Side-chain substitutions in a nanobody modelled against a snake prostaglandin-H2 D-isomerase-like protein

The target was a prostaglandin-H2 D-isomerase-like protein from Colubroidea, and the binder was a 115-residue nanobody. Both chains are numbered sequentially, without an antibody numbering scheme.

Target sequence: MKSLLIALGLALCCLAQVEWEEVTTASDKHLGSWVNVAAACDSPDALEQIRHMSAFVAVLSKPREDVFSILAFVPMPDGCKKVTYQFRKGEDGKYHSHCDDTTVTVESLKALGESIMSIIKYDDFRTAILHSRTVTQDPEIIEKFKEECKRLGYSKDQIVVLNPTVKCQEE

Starting nanobody: QVQLVESGGALVQPGGSLRLSCAASGFTFKIKDDRWYRQAPGKEREWVAGMYFLGNYKSYEDSVKGRFTISRDDARNTVYLQMNSLKPEDTAVYYCNVINLNDYWGQGTQVTVSS

The site on the target included helical Asp28 and Lys29, the strand residues Ser33, Val35, Val57, Val59 and Phe73, and the loop residues Leu31, Gly32, Arg133 to Thr136, Val166, Gln169 and Glu170.

All structures and rankings here came from computation, and no affinity was measured. Each candidate was built on, and compared with, the baseline, meaning the best design so far. Substituted residues belong to the nanobody, and their partners to the target.

1. The first candidate changed serine 59 to arginine in CDR2, where the serine lay against Asp28. Predicted affinity fell. The arginine formed a salt bridge with Asp28, reached Leu31 and hydrogen-bonded to the Lys62 backbone. Immobilising and desolvating a long, charged side chain may have cost more than these contacts returned.

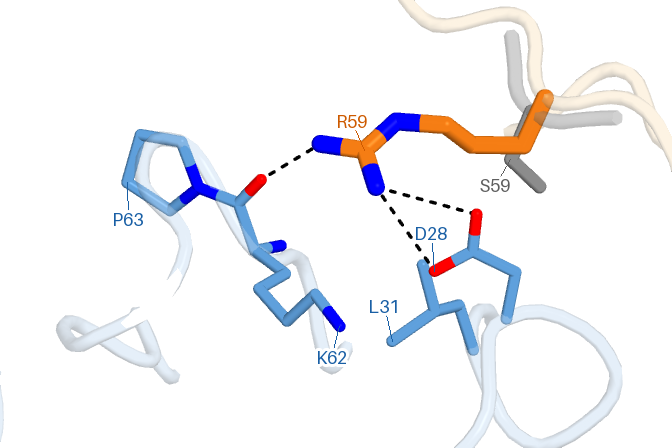
Serine 59 to arginine near Asp28, Leu31 and Lys62, with the old side chain gray, the new one orange and target residues blue. Each close-up shows one of several predicted models, with close polar atoms joined by dashes; the text follows the consensus of the predictions, so the two can differ.

2. Tyrosine 52 to arginine and serine 59 to aspartate in CDR2 were combined with leucine 101 to tyrosine in CDR3. Tyr52 had rested on Leu31 and Gly32, and Ser59 on Asp28, while Leu101 touched Val166 and shared a backbone hydrogen bond with Val135. The candidate ranked far worse, with no reliable binding mode. Charge against a nonpolar patch, repulsion from Asp28 and crowding near Val166 were all plausible but inseparable causes.

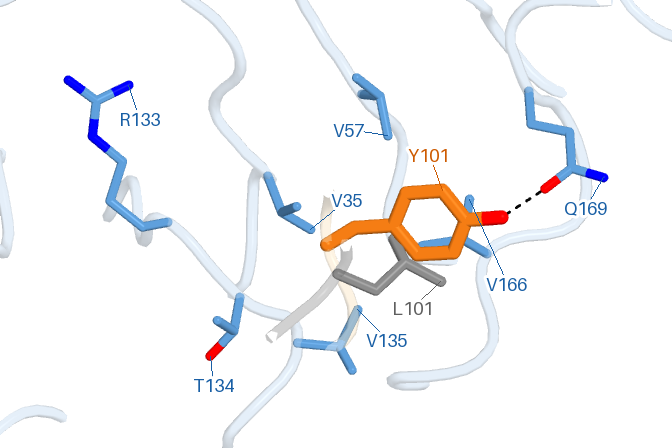
Leucine 101 to tyrosine, shown with target Val135, Val166 and Gln169.

3. This candidate carried lysine 30 to aspartate in CDR1, tyrosine 52 to phenylalanine and asparagine 102 to tyrosine in CDR3. The backbone of Lys30 had hydrogen-bonded to Gln169, Tyr52 had covered Leu31 and Gly32, and Asn102 had hydrogen-bonded to Thr136. Predicted affinity was essentially unchanged, and the baseline stood. Asp30 kept the backbone bond, Phe52 added Val59 and Ser61 to the old contacts, and Tyr102 traded the Thr136 bond for contact with Val135. The hydroxyl at 52 seemed dispensable, although gains and losses may have cancelled.

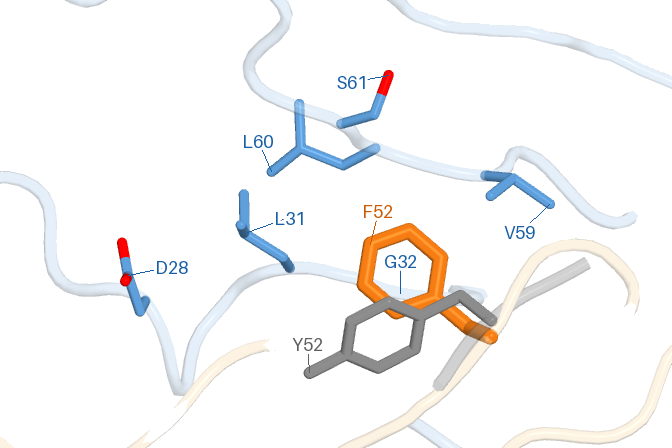
Tyrosine 52 to phenylalanine among target Leu31, Gly32, Val59 and Ser61.

4. Leucine 101 to serine was tested alone, at the residue that met Val166 and the Val135 backbone. Predicted affinity fell sharply, and the complex could not be modelled with confidence. Serine can make the same backbone bond, so leucine's nonpolar side chain was probably what held this part of CDR3 in place.

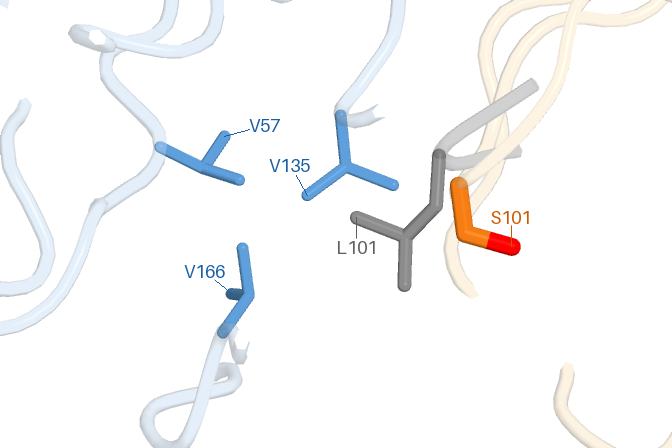
Leucine 101 to serine, overlaid on the earlier design's pose beside target Val57, Val135 and Val166.

5. In CDR1, phenylalanine 29 to methionine replaced a ring that lay against Val57, Val166, Cys168 and Gln169. The result ranked far worse. No dependable pose emerged, suggesting that a flexible hydrophobic chain could not replace the rigid ring, either at the interface or in shaping the loop.

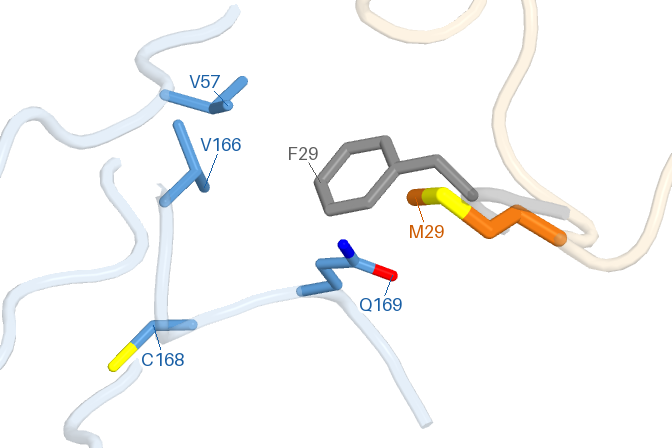
Phenylalanine 29 to methionine near target Val57, Val166, Cys168 and Gln169.

6. Isoleucine 99 to leucine altered a CDR3 residue in contact with Arg133. Predicted affinity rose, and this candidate became the baseline. Leu99 kept that contact, and the nanobody's Ile31 gained one with Val57. Moving the branch away from the backbone may have let the loops settle more closely.

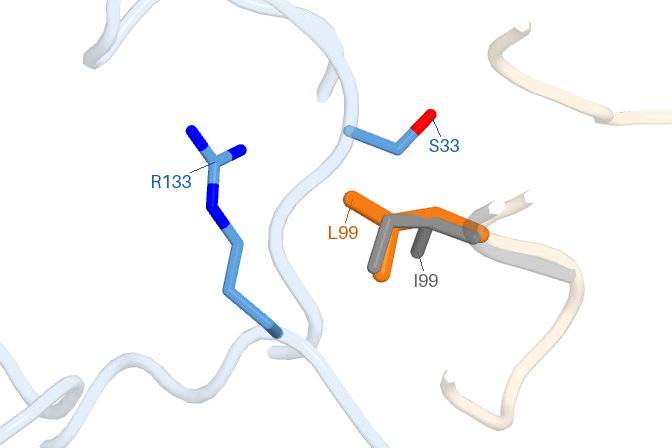
Isoleucine 99 to leucine beside target Ser33 and Arg133.

7. Leucine 54 to isoleucine made the reverse exchange in CDR2, where the leucine touched Leu71. It ranked worse. Ile54 reached Val59 as well, and the nanobody's Lys30 gained a salt bridge with Glu170, but Lys30 no longer lay against Gln169, nor Phe53 against Glu170. Branching near the backbone may have shifted the loop unfavourably.

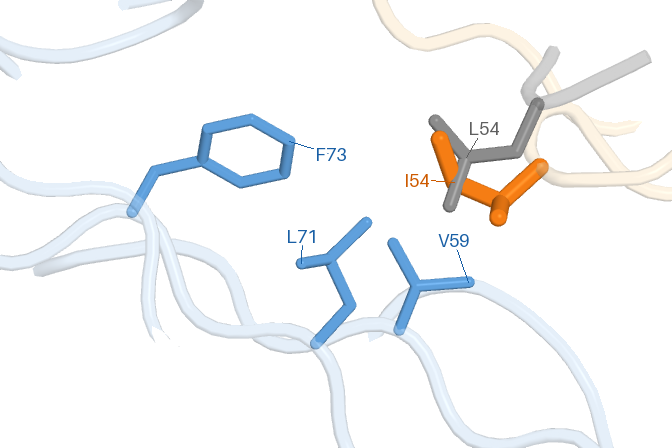
Leucine 54 to isoleucine with target Val59, Leu71 and Phe73.

8. Tyrosine 52 to lysine followed, at a ring that lay over Gly32 in the baseline. Predicted affinity dropped steeply, leaving no trustworthy pose. Glycine exposes backbone that a flat ring can cover, which probably explains why phenylalanine had been tolerated and a flexible cation was not.

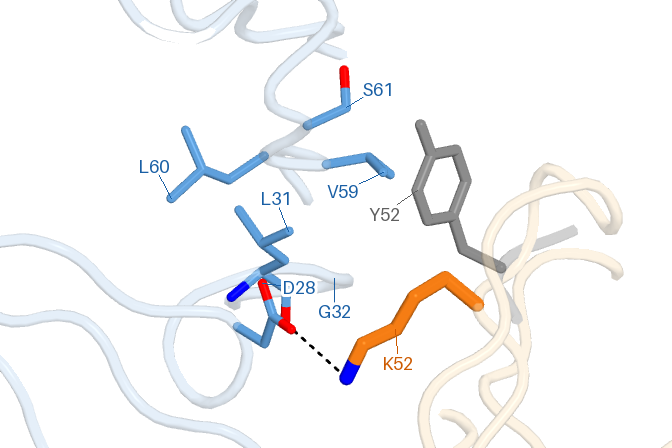
Tyrosine 52 to lysine near target Leu31, Gly32 and Val59.

9. Arginine 35 to tryptophan removed a CDR1 positive charge that sat close to the target's Arg133. The candidate ranked far worse, and its placement on the target was uncertain. Any relief of repulsion was apparently outweighed, perhaps because the indole was too bulky or the arginine supported neighbouring loops.

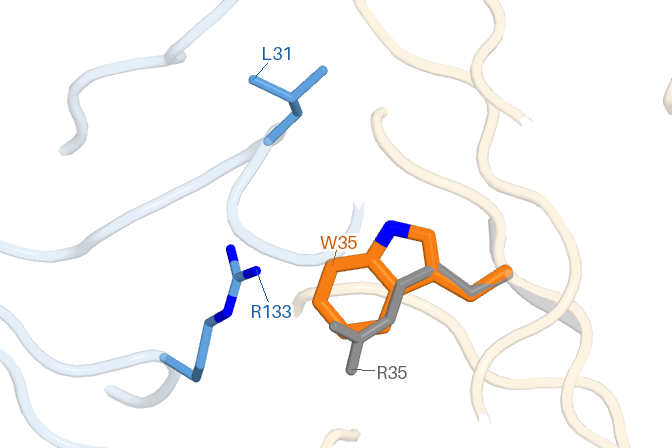
Arginine 35 to tryptophan, overlaid on the earlier design's pose near target Leu31 and Arg133.

10. Tyrosine 57 to phenylalanine took the hydroxyl from a CDR2 ring resting on Ser61. The ranking held level, and the substitution was not kept. Phe57 also contacted Leu31 and Val59, so extra nonpolar contact here seemed to matter little.

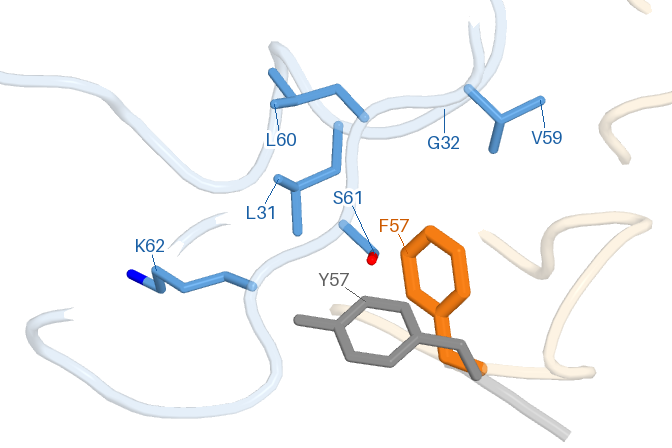
Tyrosine 57 to phenylalanine beside target Leu31, Val59 and Ser61.

11. Aspartate 103 to glutamate lengthened a CDR3 side chain that only grazed Thr134. This candidate ranked better and replaced the baseline. Glu103 made the same marginal contact, so the contacts did not explain the gain.

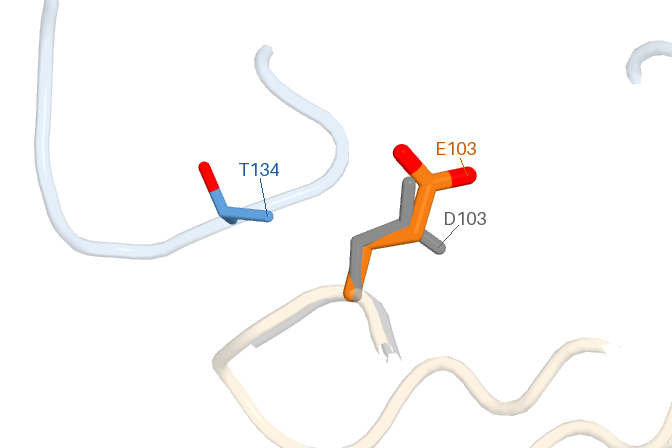
Aspartate 103 to glutamate next to target Thr134.

12. Phenylalanine 53 to arginine and tyrosine 57 to serine, both in CDR2, were joined by asparagine 102 to glutamate. Phe53 had contacted Val59, Leu71, Phe73 and Glu170, Tyr57 had touched Ser61, and Asn102 by now merely brushed Thr134 to Thr136. Predicted affinity rose, and all three were carried forward. Arg53 stayed against Val59, hydrogen-bonded to Ser33 and formed a salt bridge with Glu170. Ser57 had no stable partner, Glu102 remained peripheral, and the nanobody's Phe29 left Val57, Val166 and Cys168. The arginine offered an attractive explanation, but this comparison did not isolate it.

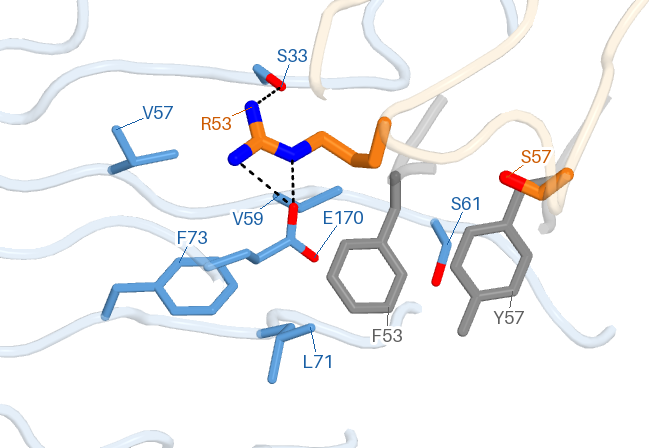
Phenylalanine 53 to arginine and tyrosine 57 to serine, with target Ser33, Val59, Ser61 and Glu170.

13. Isoleucine 31 to serine in CDR1 accompanied leucine 54 to isoleucine and asparagine 56 to glycine in CDR2. Ile31 had lain against Glu170, whereas the other two lacked persistent contacts. Predicted affinity fell heavily. Ser31 only skimmed Glu170 and Glu171, Gly56 had no steady partner, and Ile54 met Val59, Leu71, Phe73 and Glu170. Blame could not be apportioned, although Ile54 had again added contacts in a poorer design.

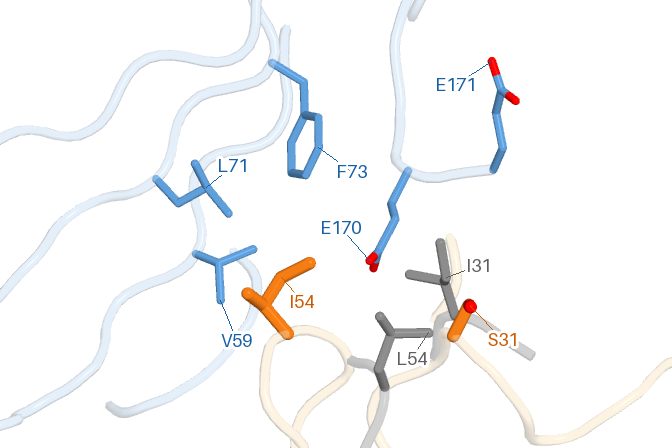
Leucine 54 to isoleucine and isoleucine 31 to serine near target Val59, Phe73 and Glu170, with the old binder overlaid on the new pose.

14. Arginine 53 to glycine removed the side chain engaging Ser33, Val59 and Glu170. The candidate ranked worse. Gly53 kept only a faint contact with Val59 and the nanobody's Ile31 lost Glu170, while Phe29 returned to Val57, Val166 and Cys168. This supported a contribution from the arginine's polar bonds, though glycine may also have loosened the loop.

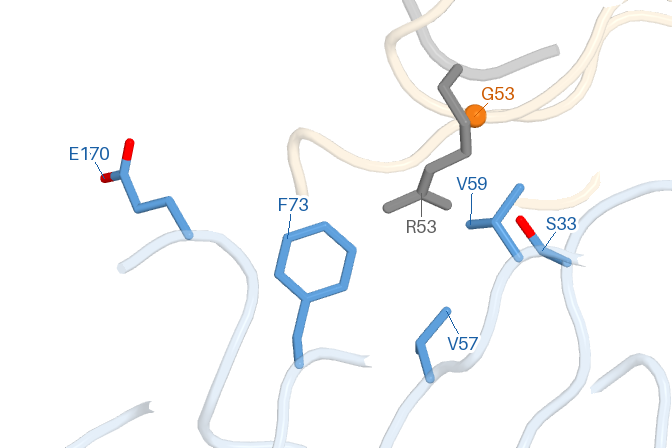
Arginine 53 to glycine among target Ser33, Val59 and Glu170.

15. Tyrosine 52 to aspartate was paired with leucine 99 to glycine and asparagine 100 to histidine in CDR3. Tyr52 had covered Leu31 and Gly32, Leu99 had lain against Arg133, and Asn100 had lightly touched Gln169. A large fall in predicted affinity followed. Asp52 only brushed Val59 and Ser61, Gly99 lost Arg133, and His100 stayed marginal. Losing the ring and the leucine probably outweighed small gains elsewhere, though neither loss was isolated.

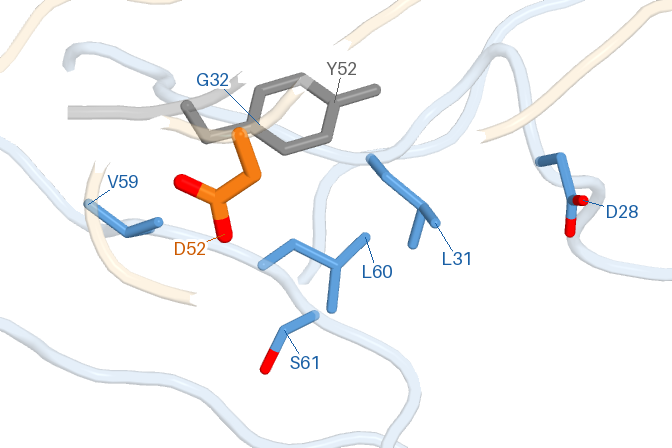
Tyrosine 52 to aspartate near target Leu31, Gly32, Val59 and Ser61.

The best design was candidate 12, which ranked far better than the start and had a confidently predicted interface. It differed by Arg53, Ser57, Leu99, Glu102 and Glu103.

Final nanobody: QVQLVESGGALVQPGGSLRLSCAASGFTFKIKDDRWYRQAPGKEREWVAGMYRLGNSKSYEDSVKGRFTISRDDARNTVYLQMNSLKPEDTAVYYCNVLNLEEYWGQGTQVTVSS

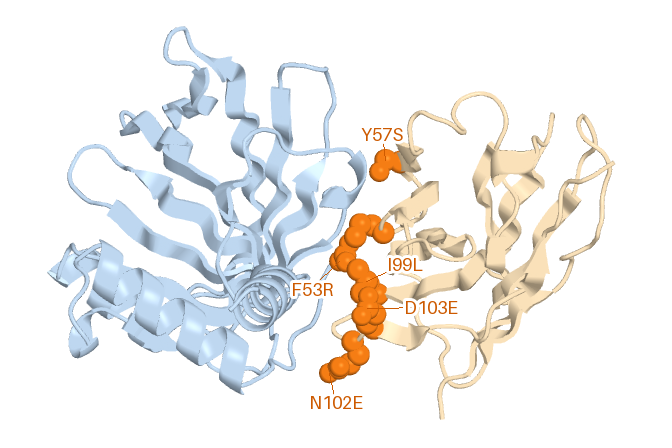
The whole final complex, with the target pale blue, the nanobody pale orange and side chains that differ from the start as orange spheres.

For this target, the predictions favoured an aromatic ring at nanobody position 52 over Leu31 and Gly32, arginine at 53 linking Ser33 and Glu170, leucine at 99 against Arg133, and leucine at 101 beside Val135 and Val166. Glutamate was preferred to aspartate at 103, for no evident reason. Nanobody Asp33 bonded to Ser33, Ile31 lay against Glu170, and framework Trp47 and Lys65 engaged Asp28, although none was tested alone. The predictions argued against charge at 52, serine at 101, isoleucine at 54, arginine at 59, and replacing Phe29 with methionine or Arg35 with tryptophan. Overall, they favoured well-fitted nonpolar side chains and a well-placed arginine over simply adding contacts.